Designing a minibinder against a Eubacteriales response regulator

The binder covers a surface built from strands, helices and their connecting loops, where hydrophobic side chains lie among polar and charged ones. This surface belongs to the target, a response regulator transcription factor from Eubacteriales. All structures and binding effects here are predicted, not measured in experiments.

Target sequence: MEISESGDKIGEKLLMLLNVQQRLVRVRGQVIELTAKEFDILALLLTHPKRVFTYELIMELVWNEDYTFYSKKAVSNHMSNLRKKLKVTPDALDYIKNIVGVGYKFEAL

Starting binder, 68 residues: DEEIRAHLRAQNVDFDYDPSKNELTFSMDLNAPPPPPPADAGLTEEERERRLRRFWRMFRRLMRRLRQ

Each variant is made from the best design so far, called the reference, and compared with it.

What happens with L24N in the binder's second strand, L30V in the following loop and L66D in its second helix? Predicted affinity falls. Leu30 lay against target Leu14, Leu15, Met16, Tyr95, Phe106 and Ala108, but the shorter valine reaches only Leu14 and Ala108 and loses a backbone hydrogen bond. Asn24 trades packing against target Val20 for hydrogen bonds to Gln21, while Asp66 loses its hold on Gln21. Reduced hydrophobic contact is a likely cause.

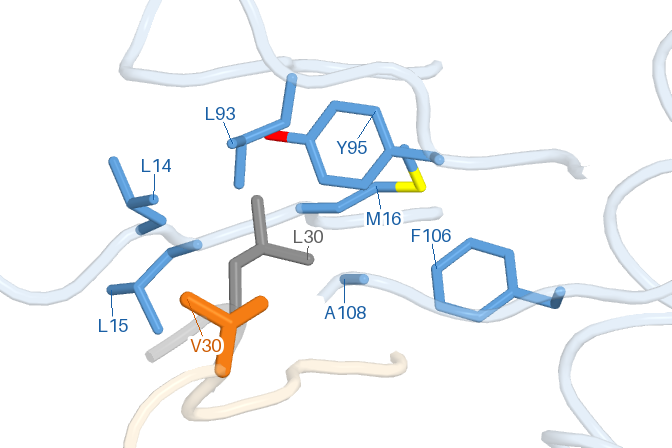
Binder mutation L30V, with the old side chain gray, the new one orange and target residues, including Leu14, Tyr95 and Phe106, blue. These views use one predicted model apiece and draw its polar contacts as dashes; the description keeps to bonds found in a majority of the models.

How do E23K and M28E in the strand fare with L52Y in the second helix? The variant ranks far worse, and the model cannot place it reliably. Met28 had rested against target Leu46, Pro49 and Phe106, and Leu52 against His48, Arg51, Phe53 and Leu61. Burying a charge at the first site or crowding the second could explain the result.

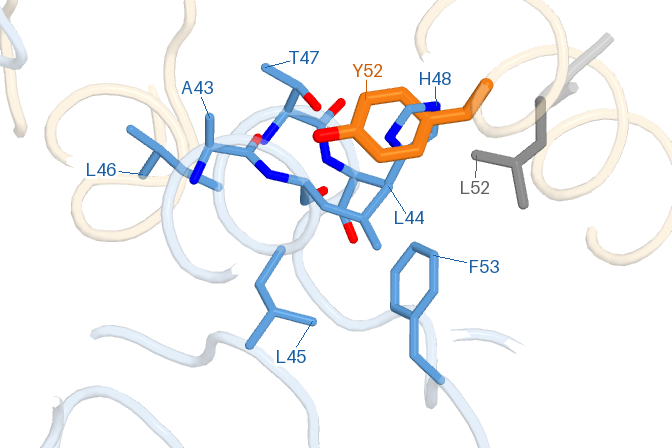
L52Y laid onto the earlier design's pose, near target Thr47, His48 and Phe53.

What about Q11Y in the first helix, with E23N and D29N in the strand? Predicted binding is about the same, so the starting design remains the reference. Tyr11 touches target Pro49, as glutamine did. Asn23 gains contact with target Leu17 and a hydrogen bond to Asn19, while Asn29 loses the bond to Leu14. These changes may cancel out.

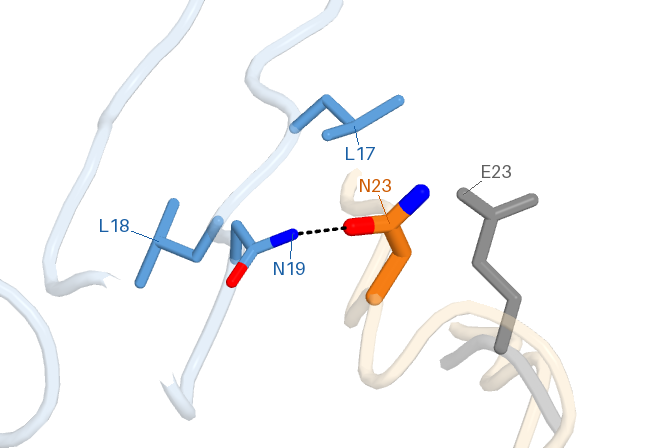
E23N beside target Leu17, Leu18 and Asn19, with the old binder laid onto the new pose.

What comes of the neighbouring strand mutations T25N and F26I? The variant ranks better and becomes the reference. Thr25 lay against target Leu18 and Asn19, whereas Asn25 touches Leu17 and hydrogen-bonds to Asn19, a natural partner for its amide. Ile26 keeps the backbone bond to target Leu18 but loses the ring's packing against Leu18 and Val20. The new hydrogen bond may help, although neither mutation is tested alone.

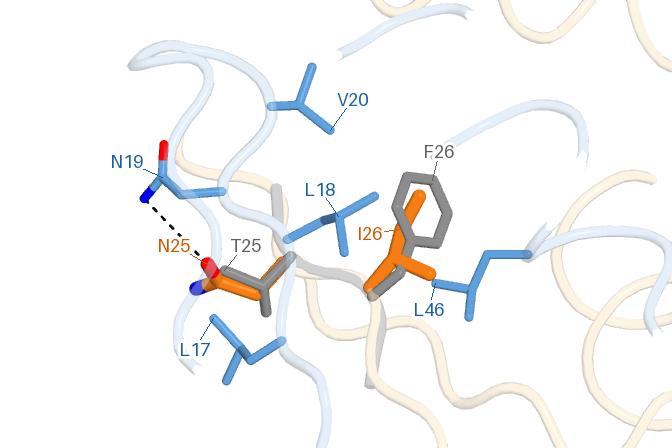
T25N and F26I with target Leu17, Leu18, Asn19 and Val20.

How does the binder respond to Q11L, L30M and, in the second helix, E49W? It is expected to be a much weaker binder. Met30 preserves leucine's contacts, and Trp49 gains packing against target Arg51, Phe53 and Leu57. However, Leu11 no longer holds target Pro49, and binder His7 and Leu8 both lose Thr47. Loosening the first helix may outweigh the added contact.

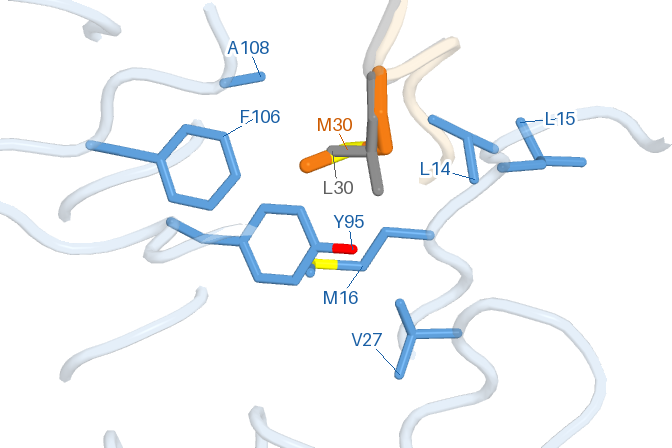
L30M among target Leu14, Met16, Tyr95 and Phe106.

What do F55Q and R60T do in the second helix? Together they are predicted to diminish binding. Phe55 covered target Thr47 and His48, whereas glutamine offers only a hydrogen bond to His48. Arg60 reached the backbone of target Leu61, but the short threonine finds no lasting partner. Both the ring's broad surface and the arginine's length may matter.

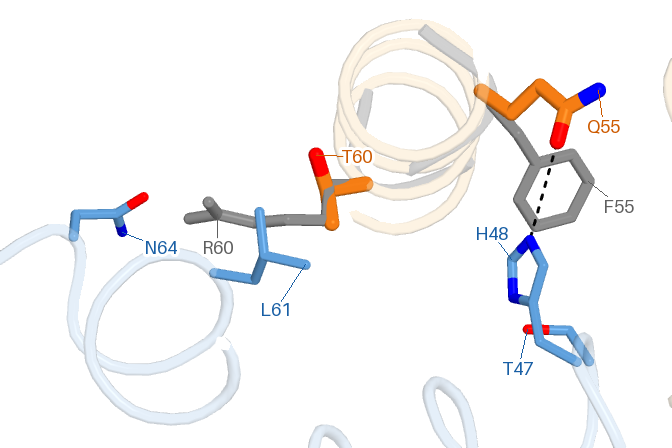
F55Q and R60T with target Thr47, His48, Leu61 and Asn64.

What follows from H7Y and Q11N in the first helix? Predicted affinity rises, and both mutations join the reference. Tyr7 keeps histidine's hydrogen bond to target His48 and also packs against it. Asn11 stays on target Pro49 and takes over the bond to the Thr47 backbone that His7 made. The pair appears to share this polar site well, though a new salt bridge from binder Arg60 to target Asp40 may contribute.

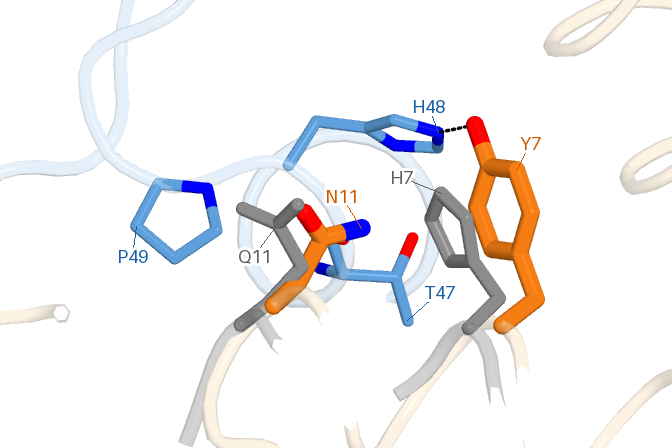
H7Y and Q11N beside target Thr47, His48 and Pro49.

How do L24F and I26G in the strand fare with R67M near the binder's end? Predicted binding is far weaker, and no dependable complex emerges. Leu24 and Ile26 had paired with the target backbone while covering Val20, Leu18 and Leu46, and Arg67 had hydrogen-bonded to Val20. Glycine removes a side chain and makes strands more flexible, which may undermine this pairing, but the other mutations could also be responsible.

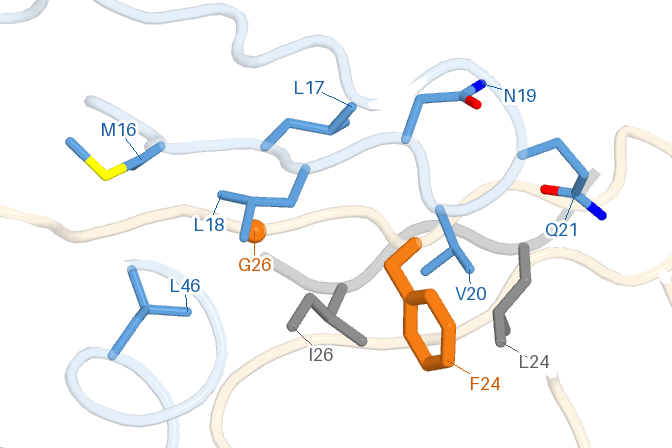
L24F and I26G laid onto the earlier design's pose, near target Leu18, Val20 and Leu46.

What is the effect of the aromatic mutations E23Y, N25Y and L30F? The variant ranks worse. Tyr23 gains packing against target Asn19, but Tyr25 loses the hydrogen bond to it. Of leucine's target partners, Phe30 retains only Leu14 and Ala108. Backbone bonds from binder residues 24 and 26 also disappear, suggesting that the bulky rings disturb strand pairing.

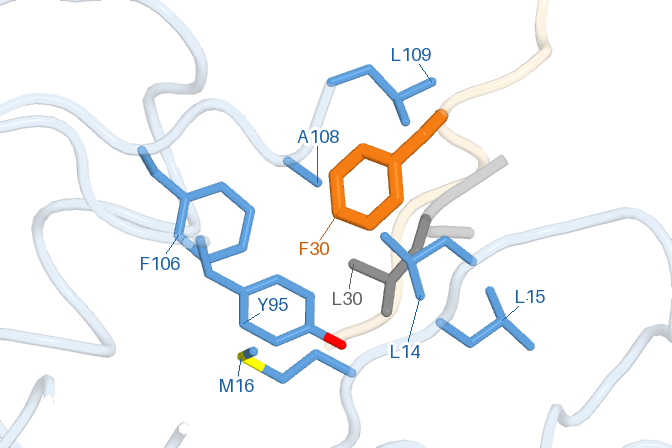
L30F with target Leu14, Tyr95, Phe106 and Ala108.

Where do I26F and M28I lead? Predicted affinity is essentially unchanged, and the reference stays. The strand pairing nevertheless slides by two residues: Phe26 bonds to the backbone of target Met16 instead of Leu18, and Ile28 to Leu14 instead of Met16. Binder Asp14 gains a salt bridge to target Lys13. Losses may offset this, as Ile28 lacks methionine's contact with target Leu46 and Asn25 gives up its bond to Asn19.

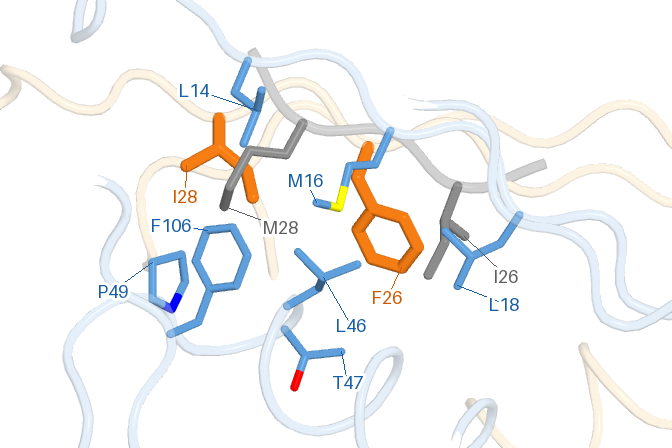
I26F and M28I among target Leu14, Met16, Leu18, Leu46 and Phe106.

What happens with Y7F, E23K and L52V? Predicted binding is weaker. Phe7 still rests against target His48 but, lacking the hydroxyl, loses the hydrogen bond. Val52 keeps leucine's partners, and Lys23 replaces a glutamate that hardly met the target. Binder Arg60 also loses its bonds to target Asp40 and Leu61, so missing polar interactions are a plausible explanation.

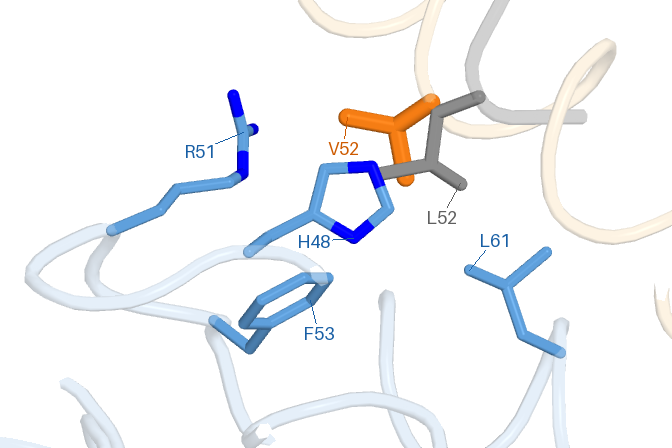
L52V beside target His48, Arg51, Phe53 and Leu61.

How do L8Q in the first helix, L24S in the strand and N31H in the loop affect the design? Predicted affinity falls sharply, and the binder shifts on the target. Gln8 loses leucine's contact with target Thr47, although Ser24 stays paired with Val20 and His31 gains contact with Leu14. Binder Tyr7 and Asn25 lose their hydrogen bonds. Making both leucines polar may remove support that positions the binder.

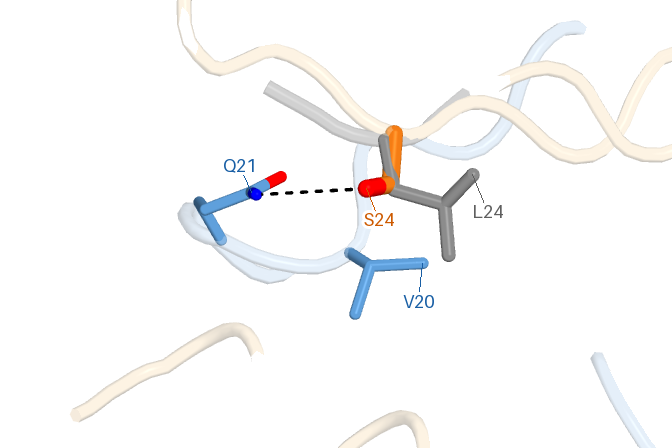
L24S next to target Val20 and Gln21.

What do I26V and R60N bring? The variant ranks far worse. Val26 keeps its backbone bond, but its shorter side chain no longer packs against target Leu18 and Leu46. Asn60 loses arginine's salt bridge to target Asp40 and its hydrogen bonds to Leu61 and Asn64. Both replacements seem too short for their sites, though their effects cannot be separated.

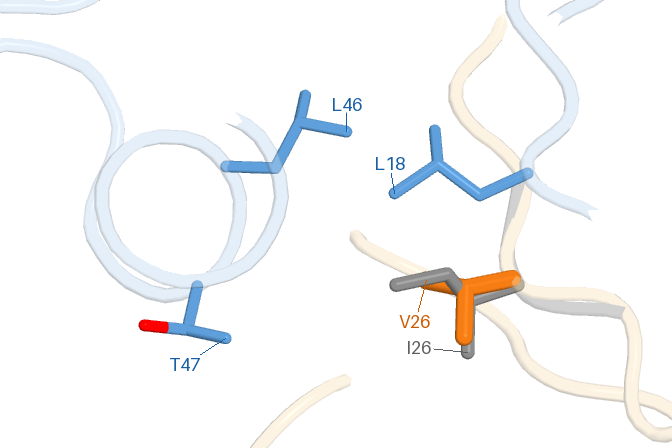
I26V with target Leu18, Leu46 and Thr47.

What about D14A in a binder loop and N22K in the strand? The variant ranks about the same and is not carried forward. Binder residue 14 has no stable target contact in either form, and Lys22 only grazes target Gln21, where asparagine made a backbone hydrogen bond. Binder Ile26 also loses packing, so the contacts do not readily explain the unchanged ranking.

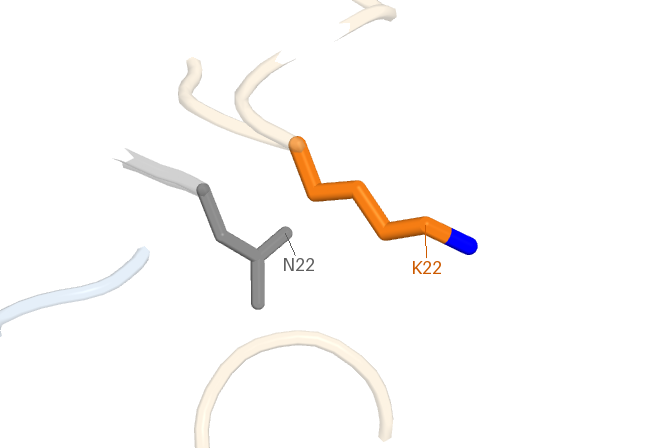
N22K, with no target residue close enough to be drawn.

How does the design respond to I26F, S27A and M28F in the strand? These mutations are predicted to boost binding, and the variant becomes the reference. The pairing slides again, joining Phe26 to target Met16 and Phe28 to Leu14. Phe26 packs against target Leu18, Leu46 and Thr47, while Ala27 gives up serine's contact with Leu17. Phe28 keeps methionine's target partners, Leu46, Pro49 and Phe106, and adds Leu14. Since the same slide with Ser27 and Ile28 brought no gain, fuller packing by Phe28 is a plausible reason, but Ala27 may share the credit.

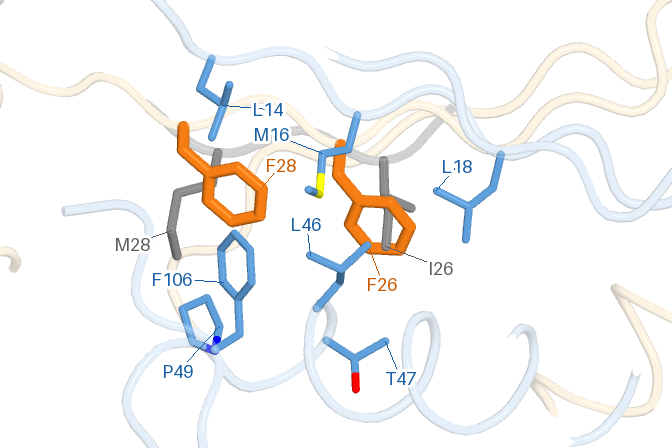
I26F and M28F among target Leu14, Leu18, Leu46 and Phe106, with the old binder laid onto the new pose.

What results from N11H, F26I and L66V? The variant is expected to be a far weaker binder. His11 bonds to target His48 instead of the Thr47 backbone, while Val66 keeps contact with Val20 and adds Gln21. Ile26 returns to pairing with target Leu18, and binder Asp14 loses its salt bridge to Lys13. Isoleucine was part of an earlier gain, so any cost here probably depends on its neighbours, perhaps because Phe28 suits the shifted pairing.

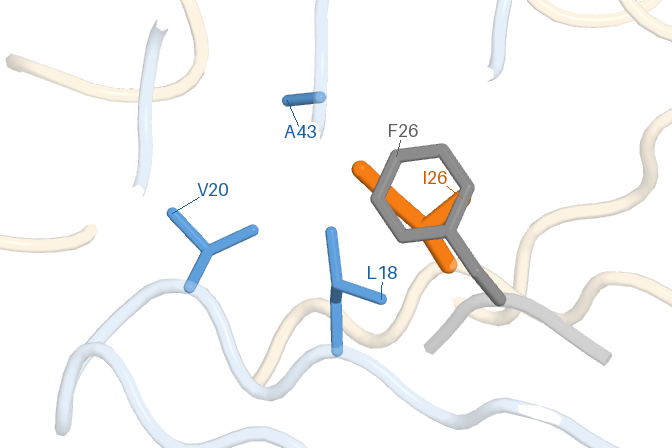
F26I near target Leu18, Val20 and Ala43, with the old binder laid onto the new pose.

The best design overall carries H7Y, Q11N, T25N, S27A and M28F, with the original Phe26 restored. It ranks far better than the start, and its interface is predicted with confidence.

Final sequence: DEEIRAYLRANNVDFDYDPSKNELNFAFDLNAPPPPPPADAGLTEEERERRLRRFWRMFRRLMRRLRQ

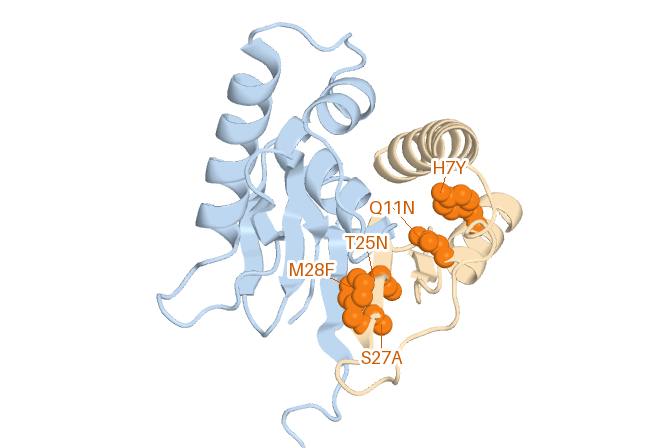
The final complex, with the target pale blue, the binder pale orange and side chains that differ from the start as orange spheres.

The predictions favor a binder strand that pairs with the target backbone from Leu14 to Val20 and carries sizeable hydrophobic side chains at positions 24, 26 and 28. The best-ranked combination has Leu24, Phe26 and Phe28, with Asn25 and Ala27 between them and Leu30 just beyond. In the first helix, the favored set is hydrophobic Leu8 flanked by Tyr7 and Asn11, which hydrogen-bond to target His48 and Thr47. The second helix supplies Leu52, Phe55 and Trp56 for packing and a long Arg60 for polar contacts.

The predictions argue against making these hydrophobic positions polar or charged, shrinking residue 26 to valine or glycine, shortening Arg60, or removing the Tyr7 hydroxyl. Because the mutations were tested in groups, these preferences are best supported in the combinations described.